User: This site on SdhE, an FAD assembly factor from Sterolibacterium, mixes greasy side chains with charges of both signs. How can a nanobody cover the former while satisfying the latter?

Target: MNMNPPVLSPGRLRWHSRRALLELDLVLERFWQRQEQDGKPLDDEQAQILGELLQLEDHDLWDMLCGRQAVADPRWQALVATLAKV

Starting nanobody: QVQLQESGGGLVQAGGSLRLSCAASGRTISGFQMGWFRQAPGKEREFVAAVSSRRGSTYNADSVKGRFTISRDNAKNTVSLQMNSLKPEDTAVYYCAAQEVTYRGGPYTEYWGQGTQVTVSS

Folding the sequences together gives this model.
């Protein structure tokens, strides 16, 4: 998987967070709403990892969030856990 | 499939205001996330503001927060960007963008306008 894009700005990451699978789209919307409320920006590593996760197909990302599929990269574990709880 | 045409750019003094408009044709924009991006000479295109299709929520880049307001009018098939308190660093070509969600992981289908120049003089 070619998952190493340049680190995107928060606005561009949010722009790319729209998904066709409704449940996943709603998870990502809730994530961004909480980020906005907390006022704590993603650090560069978190932003890079989110960019990588957003390159996954809907069912692959969703299956990791709901636990049907193992987290493919250990670096993703913390953010996947966060997305699973929103 | 969707054509986007920006208008409203021009020369304005620092501290002034300008309103950009983006007219869409070919399809209605009610199902699209709409946004504005900008590109200054020698720089990469950067995100400015967006309005979602699902709830109409908006979000802005930190550099324009509190100064720029995006809005959409689905009946007129347009999106606008009200730019207040303009600064010389806002000088750029401004692009309207539309994003339709498709099956992915992969690339989203995005449509882009040709851009409108905004120049803010000091």
């Amino acid at each position: 998987m070619n998952m190493n894009p340049p680190v995107l700005s928060p606005g561009r990451l949010r722009w790319h967070s729209r998904r066709a699978l409704l449940e996943l789209d709603l998870v990502l919307e809730r994530f961004w709403q909480r980020q906005e409320q907390d006022g704590k920006p993603l650090d560069d590593e978190q932003a890079q990892i989110l960019g990588e996760l957003l390159q996954l197909e809907d069912h692959d990302l969703w299956d990791m969030l709901c636990g049907r599929q193992a987290v493919a990269d250990p670096r993703w574990q913390a953010l996947v856990a966060t997305l699973a709880k929103v | 499939q969707v054509q986007l045409q920006e208008s409203g750019g021009g020369l304005v003094q620092a501290g002034g205001s300008l309103r950009l408009s983006c007219a869409a044709s070919g399809r209605t924009i009610s199902g699209f996330q709409m946004g504005w991006f900008r590109q200054a000479p020698g720089k990469e295109r950067e995100f400015v503001a967006a309005v979602s299709s699902r709830r109409g929520s908006t979000y802005n880049a930190d550099s324009v927060k509190g100064r720029f307001t995006i809005s959409r009018d689905n009946a007129k098939n347009t999106v606008s960007l009200q730019m207040n308190s303009l600064k010389p660093e806002d000088t750029a070509v401004y692009y309207c963008a539309a994003q339709e969600v498709t099956y992915r992981g992969g690339p989203y289908t995005e449509y882009w306008g040709q851009g409108t120049q905004v120049t803010v003089s000091s």

Expert: Mutants let us probe that balance. All structures and binding outcomes here are computed, not measured. Numbering runs sequentially along each chain, and mutations are always in the nanobody.

User: In CDR2, Tyr59 touches target Arg14, and it and CDR3's Tyr108 hydrogen-bond to the backbone of target Trp15 and His16, respectively. Is Y59L+Y108S likely to gain or lose affinity?

Expert: Likely to lose it. Leu59 still touches Arg14, but both bonds disappear, and either mutation could be responsible.

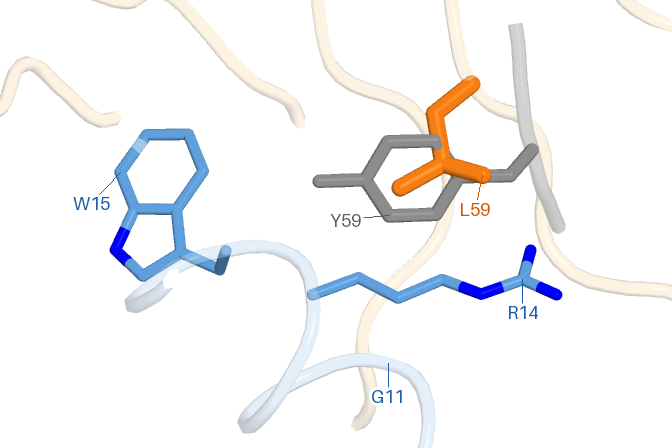
Y59L beside target Arg14 and Trp15, with the old side chain gray, the new orange and target residues blue. Throughout, dashed lines are the polar contacts of just the one model drawn; some don't hold up in repeat predictions, and the text doesn't count them.

User: Ser57 and Pro107 have no steady target contacts. Does S57T+P107Y compromise predicted binding?

Expert: No, it improves it, becoming the best design so far. Thr57 grazes target Arg14 and Glu29 and Tyr107 makes no steady contact, which hardly explains the gain.

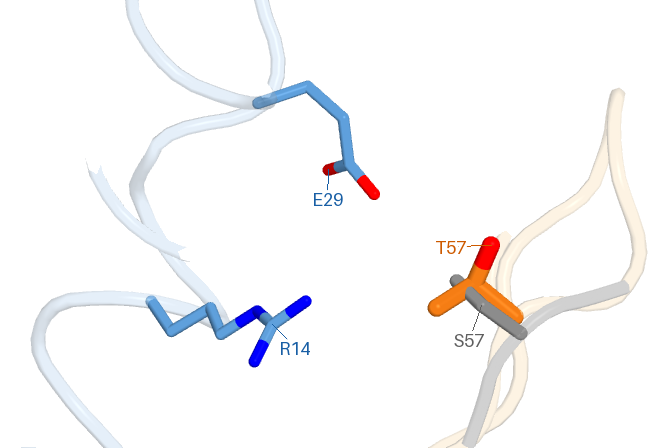
S57T with target Arg14 and Glu29.

User: Ser52 brushes target Arg18, while Tyr108 bonds to the backbone there and at His16. Is S52G+Y108G likely to be stickier?

Expert: Yes, likely stickier, and both mutations carry forward. Neither glycine holds a contact, but binder Arg54 gains bonds to the target backbone and binder Arg55 pairs with target Glu29. Smaller residues may let the loops settle differently.

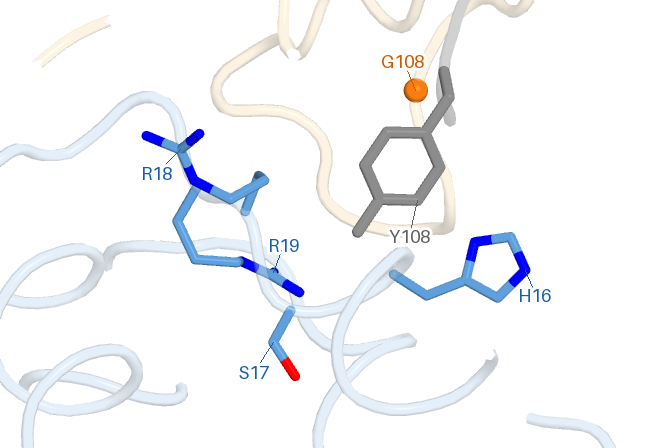
Y108G with target His16 and Arg18.

User: Thr57 now hydrogen-bonds to target Glu29, and Tyr103 lies against target Ala20, Leu21 and His59. Does T57N+Y103R retain less predicted affinity?

Expert: No, about the same, so it is not adopted. Asn57 keeps the bond and Arg103 touches only Ala20, suggesting some tolerance at 103.

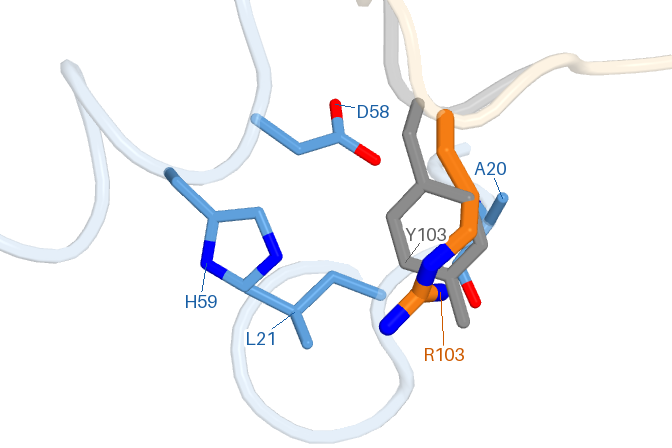
Y103R with target Ala20, Leu21, Asp58 and His59.

User: Arg54 pairs with target Asp25 and bonds to the Arg19 and Ala20 backbone; Gly106 bonds to target Leu54. Should R54N+G106A gain or lose affinity?

Expert: It probably loses affinity. Asn54 has no steady contact and Ala106 loses its backbone bond; either could matter.

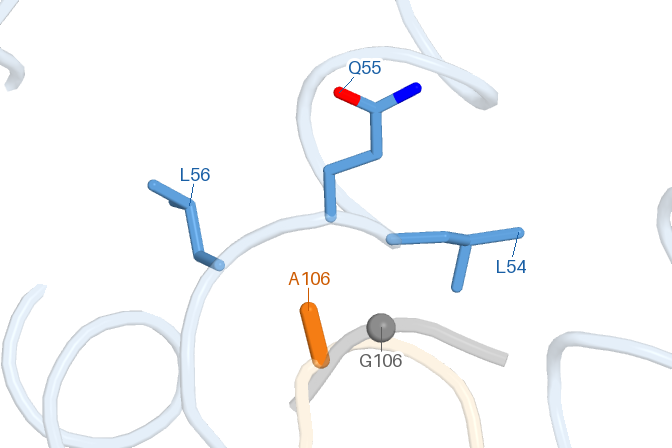
G106A with target Leu54, Gln55 and Leu56.

User: Tyr59 rests against target Arg14, and Val101 against target Arg18, Arg19 and Ala20. Does Y59R+V101N compromise modelled binding?

Expert: Yes, it does. Arg59 puts positive charge beside Arg14, which may repel it, and polar Asn101 loses contact with Arg18.

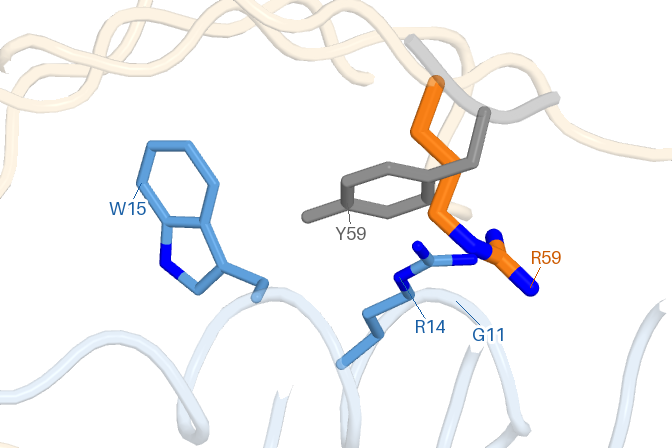
Y59R with target Arg14 and Trp15.

User: Gly35 in CDR1 skims target Trp15, and Thr102 skims target Ala20 and Asp58. Is G35R+T102R likely to be stickier?

Expert: No, likely far less sticky. No reliable complex emerges, so I can only infer that arginine may crowd Trp15.

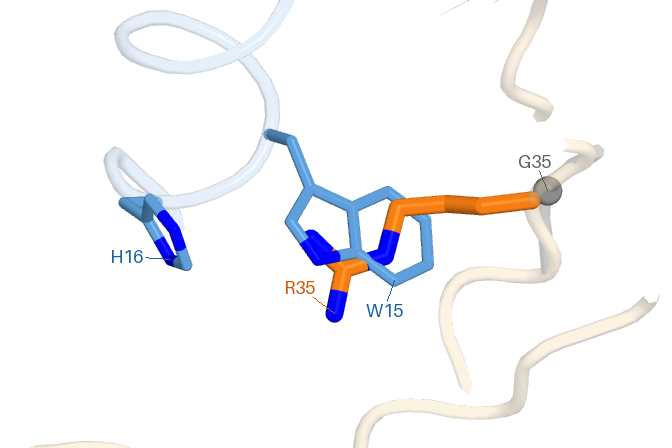
G35R laid onto the earlier design's pose, with target Trp15 and His16.

User: Tyr107 now lies against target His16 and Gln55, and Arg54 pairs with target Asp25. Does R54N+Y107L retain less predicted affinity?

Expert: Yes, less. Neither replacement keeps a steady contact. Both R54N mutants fare worse, though each includes another mutation.

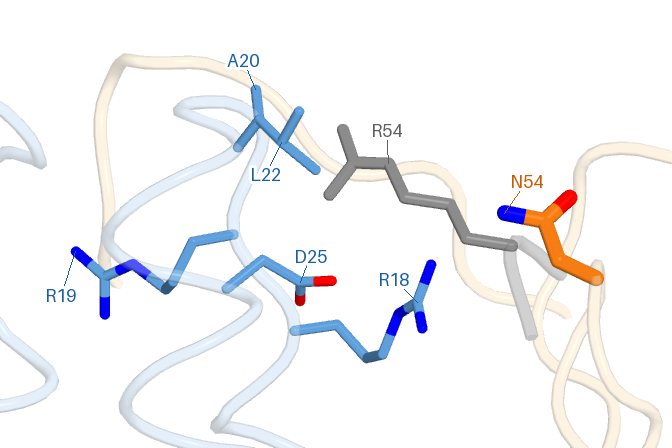
R54N with target Arg19, Ala20, Leu22 and Asp25.

User: Arg55 forms a salt bridge with target Glu29, and Ala97 sits against target Trp15. Is R55N+A97R likely to gain or lose affinity?

Expert: Likely to lose a great deal, with no dependable binding arrangement. Crowding Trp15 and removing the salt bridge are both plausible causes.

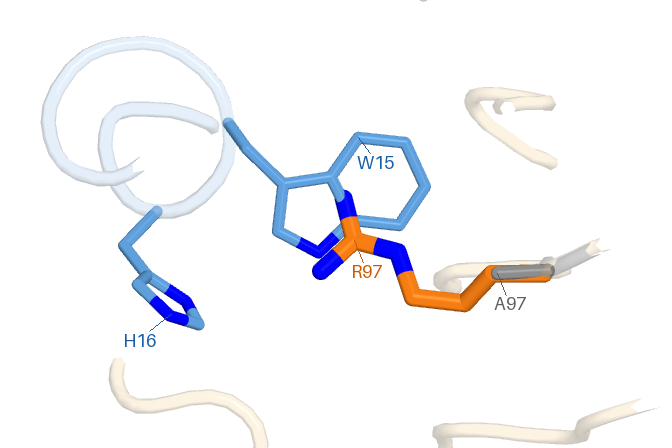
A97R laid onto the earlier design's pose, with target Trp15 and His16.

User: Gln33 hydrogen-bonds to target Trp15's backbone, and Ser53 grazes target Arg18. Does Q33L+S53D compromise predicted binding?

Expert: Yes, it weakens it. Leu33 touches Trp15 and Arg18 but cannot make that bond, and Asp53 forms no compensating salt bridge.

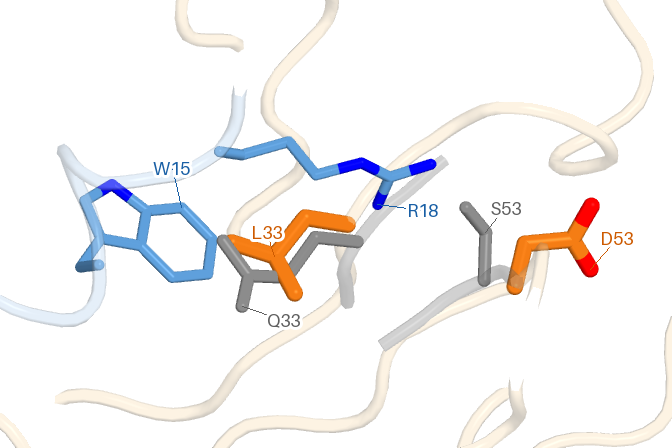
Q33L+S53D with target Trp15 and Arg18.

User: Ala97 meets target Trp15, and Tyr107 meets target His16 and Gln55. Is A97L+Y107W likely to be stickier?

Expert: No, likely less sticky, although Trp107 also reaches target Leu8 and Leu54. Leu97 still meets Trp15, but binder Gln99 loses its bond there, perhaps through crowding.

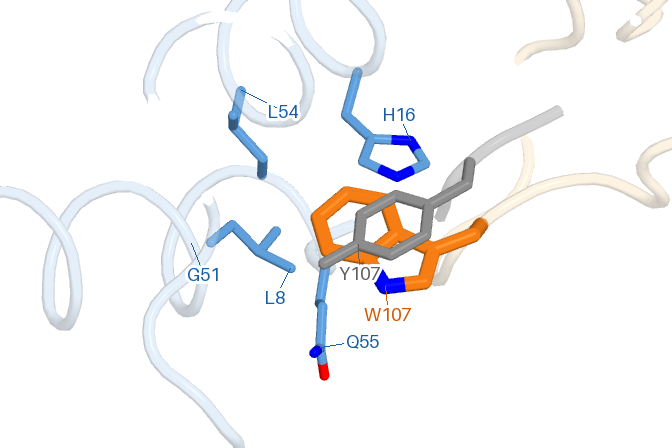
Y107W with target Leu8, His16, Leu54 and Gln55.

User: Ala50 also touches target Trp15, while Tyr103 covers target Ala20 and Leu21. Does A50E+Y103R retain less predicted affinity?

Expert: Yes, it retains less. Glu50 puts a charge against Trp15's ring, and binder Gln33 loses its bond. Since Y103R was tolerated earlier, A50E is the likelier cause.

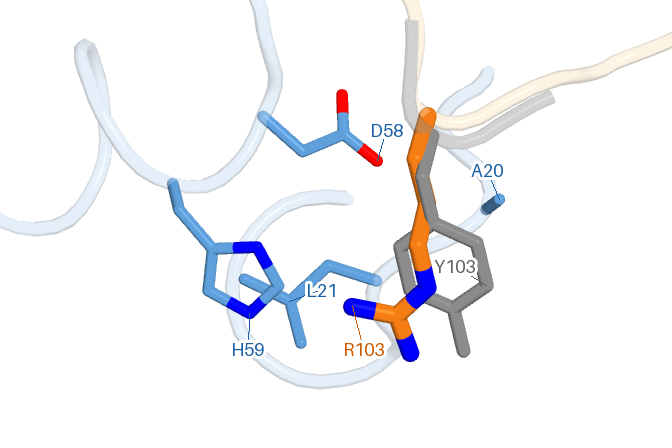
Y103R with target Ala20, Leu21, Asp58 and His59.

User: Gly106 bonds to target Leu54's backbone, and Tyr107 contacts target His16 and Gln55. Should G106K+Y107W gain or lose affinity?

Expert: Likely neither, so the best design so far stands. Lys106 loses the bond while Trp107 adds target Leu8, possibly offsetting it. That points toward A97L as the earlier Trp107 mutant's problem.

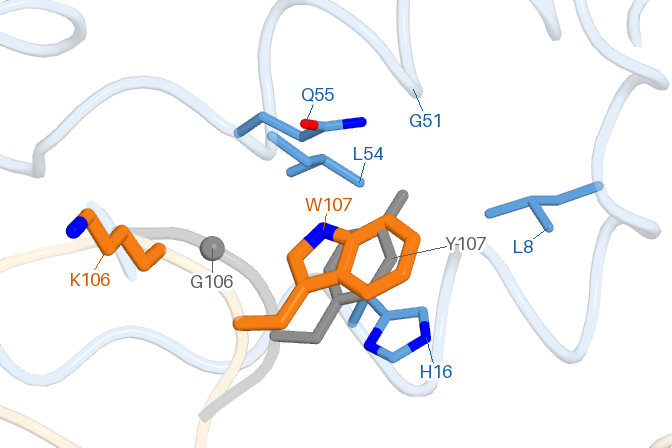
G106K+Y107W with target Leu8, His16, Leu54 and Gln55.

User: Ala50 rests on target Trp15, and Arg104 brushes target Glu57. Does A50Y+R104L compromise modelled binding?

Expert: Yes, it does. Tyr50 spreads onto target Arg14 and Arg18, and Leu104 makes only glancing contacts. Binder Thr57 loses its bond to target Glu29, so the added bulk may displace CDR2.

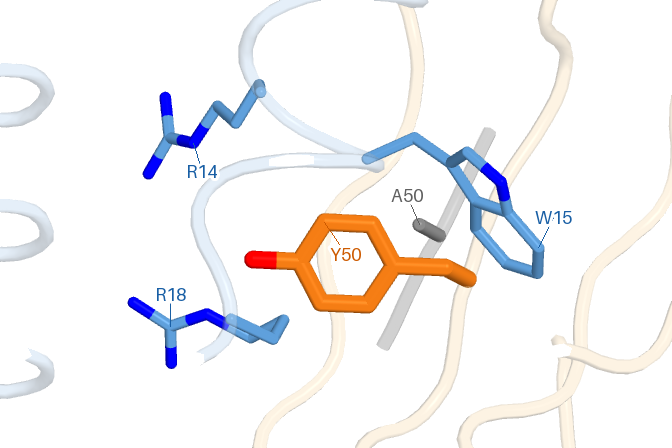
A50Y with target Arg14, Trp15 and Arg18.

User: Tyr59 and Gln99 both hydrogen-bond to target Trp15's backbone. Is Y59F+Q99L likely to be stickier?

Expert: Yes, likely stickier, making it the best design so far. Both bonds go, but Phe59 lies against target Arg14 and Trp15, and Leu99 against Trp15 and Arg18. Nonpolar enclosure of the tryptophan may outweigh those bonds, though neither mutation is isolated.

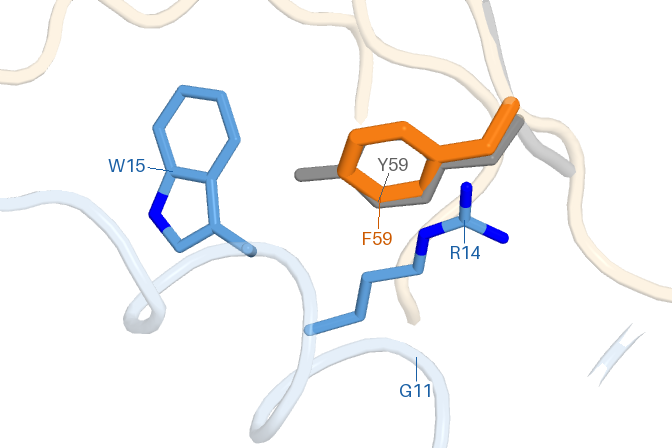
Y59F with target Arg14 and Trp15.

User: Ala98 grazes target Trp15, and Gly106 uses its backbone to bond to target Arg19 and Leu54. Does A98W+G106M retain less predicted affinity?

Expert: Yes, far less, and no credible complex forms. Position 106 accepted lysine earlier, so the bulky Trp98 is my main suspect.

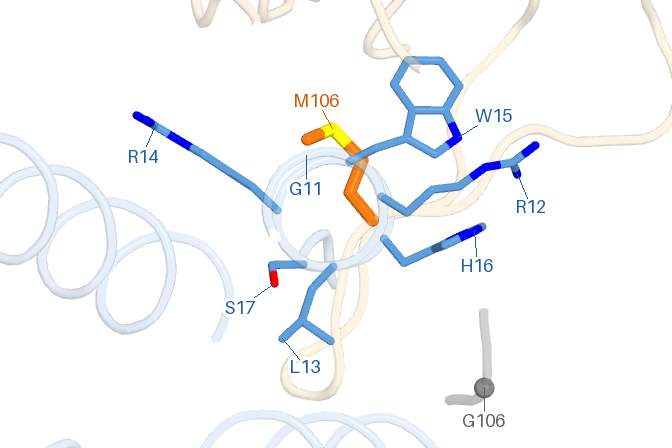
G106M laid onto the earlier design's pose, with target Arg12, Trp15 and His16.

User: Arg54 engages target Arg19, Ala20, Leu22 and Asp25, while Gly105 skims the target's Leu54 to Asp58 stretch. Is R54L+G105I likely to gain or lose affinity?

Expert: Affinity probably holds, and the mutant is not adopted. Leu54 just brushes target Leu22, and Ile105 has no steady contact. The contacts don't explain this, but Arg54's salt bridge appears dispensable here.

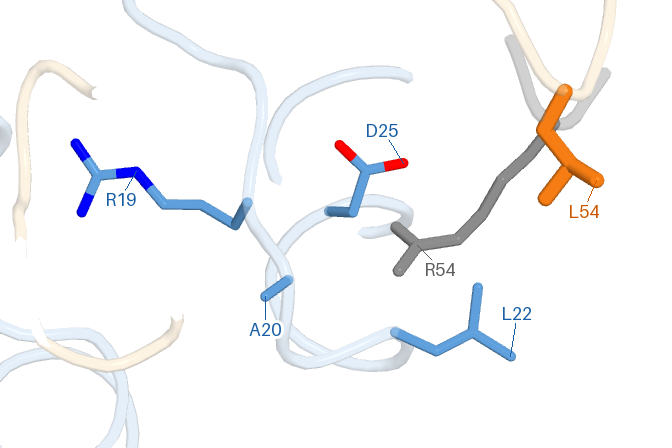
R54L with target Arg19, Ala20, Leu22 and Asp25.

User: Which design is best overall, and what does this target want?

Expert: It carries S52G+S57T+Y59F+Q99L+P107Y+Y108G, with a confidently modelled interface and far better predicted binding than the start.

Final nanobody: QVQLQESGGGLVQAGGSLRLSCAASGRTISGFQMGWFRQAPGKEREFVAAVGSRRGTTFNADSVKGRFTISRDNAKNTVSLQMNSLKPEDTAVYYCAALEVTYRGGYGTEYWGQGTQVTVSS

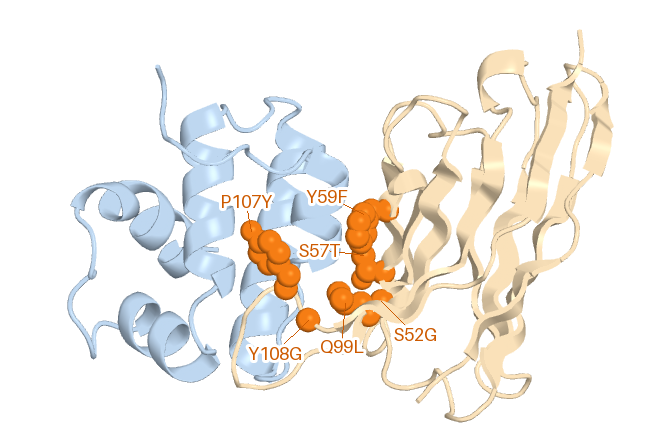
The whole final complex, with the target pale blue, the binder pale orange and side chains that differ from the start as orange spheres.

The predictions favor a largely nonpolar pocket around target Trp15: binder Phe37, Phe47, Phe59 and Leu99, with small alanines at 50 and 97, and Gln33 and Glu110 supplying hydrogen bonds. Position 59 seems to prefer an aromatic ring.

In CDR3, they favor Val101 against target Arg18 to Ala20, an aromatic at 107 against target Leu8 and His16, and glycine at 108 alongside glycine at CDR2's 52. Around the edge, binder Arg55 and Thr57 meet target Glu29, and Arg54 and Arg55 meet target Asp25, although 54 can accept leucine.

They disfavor bulk or charge near Trp15 at binder positions 35, 50, 97 and 98, positive charge at 59, and asparagine at 54. Because every mutant pairs mutations, these single-position preferences remain inferences.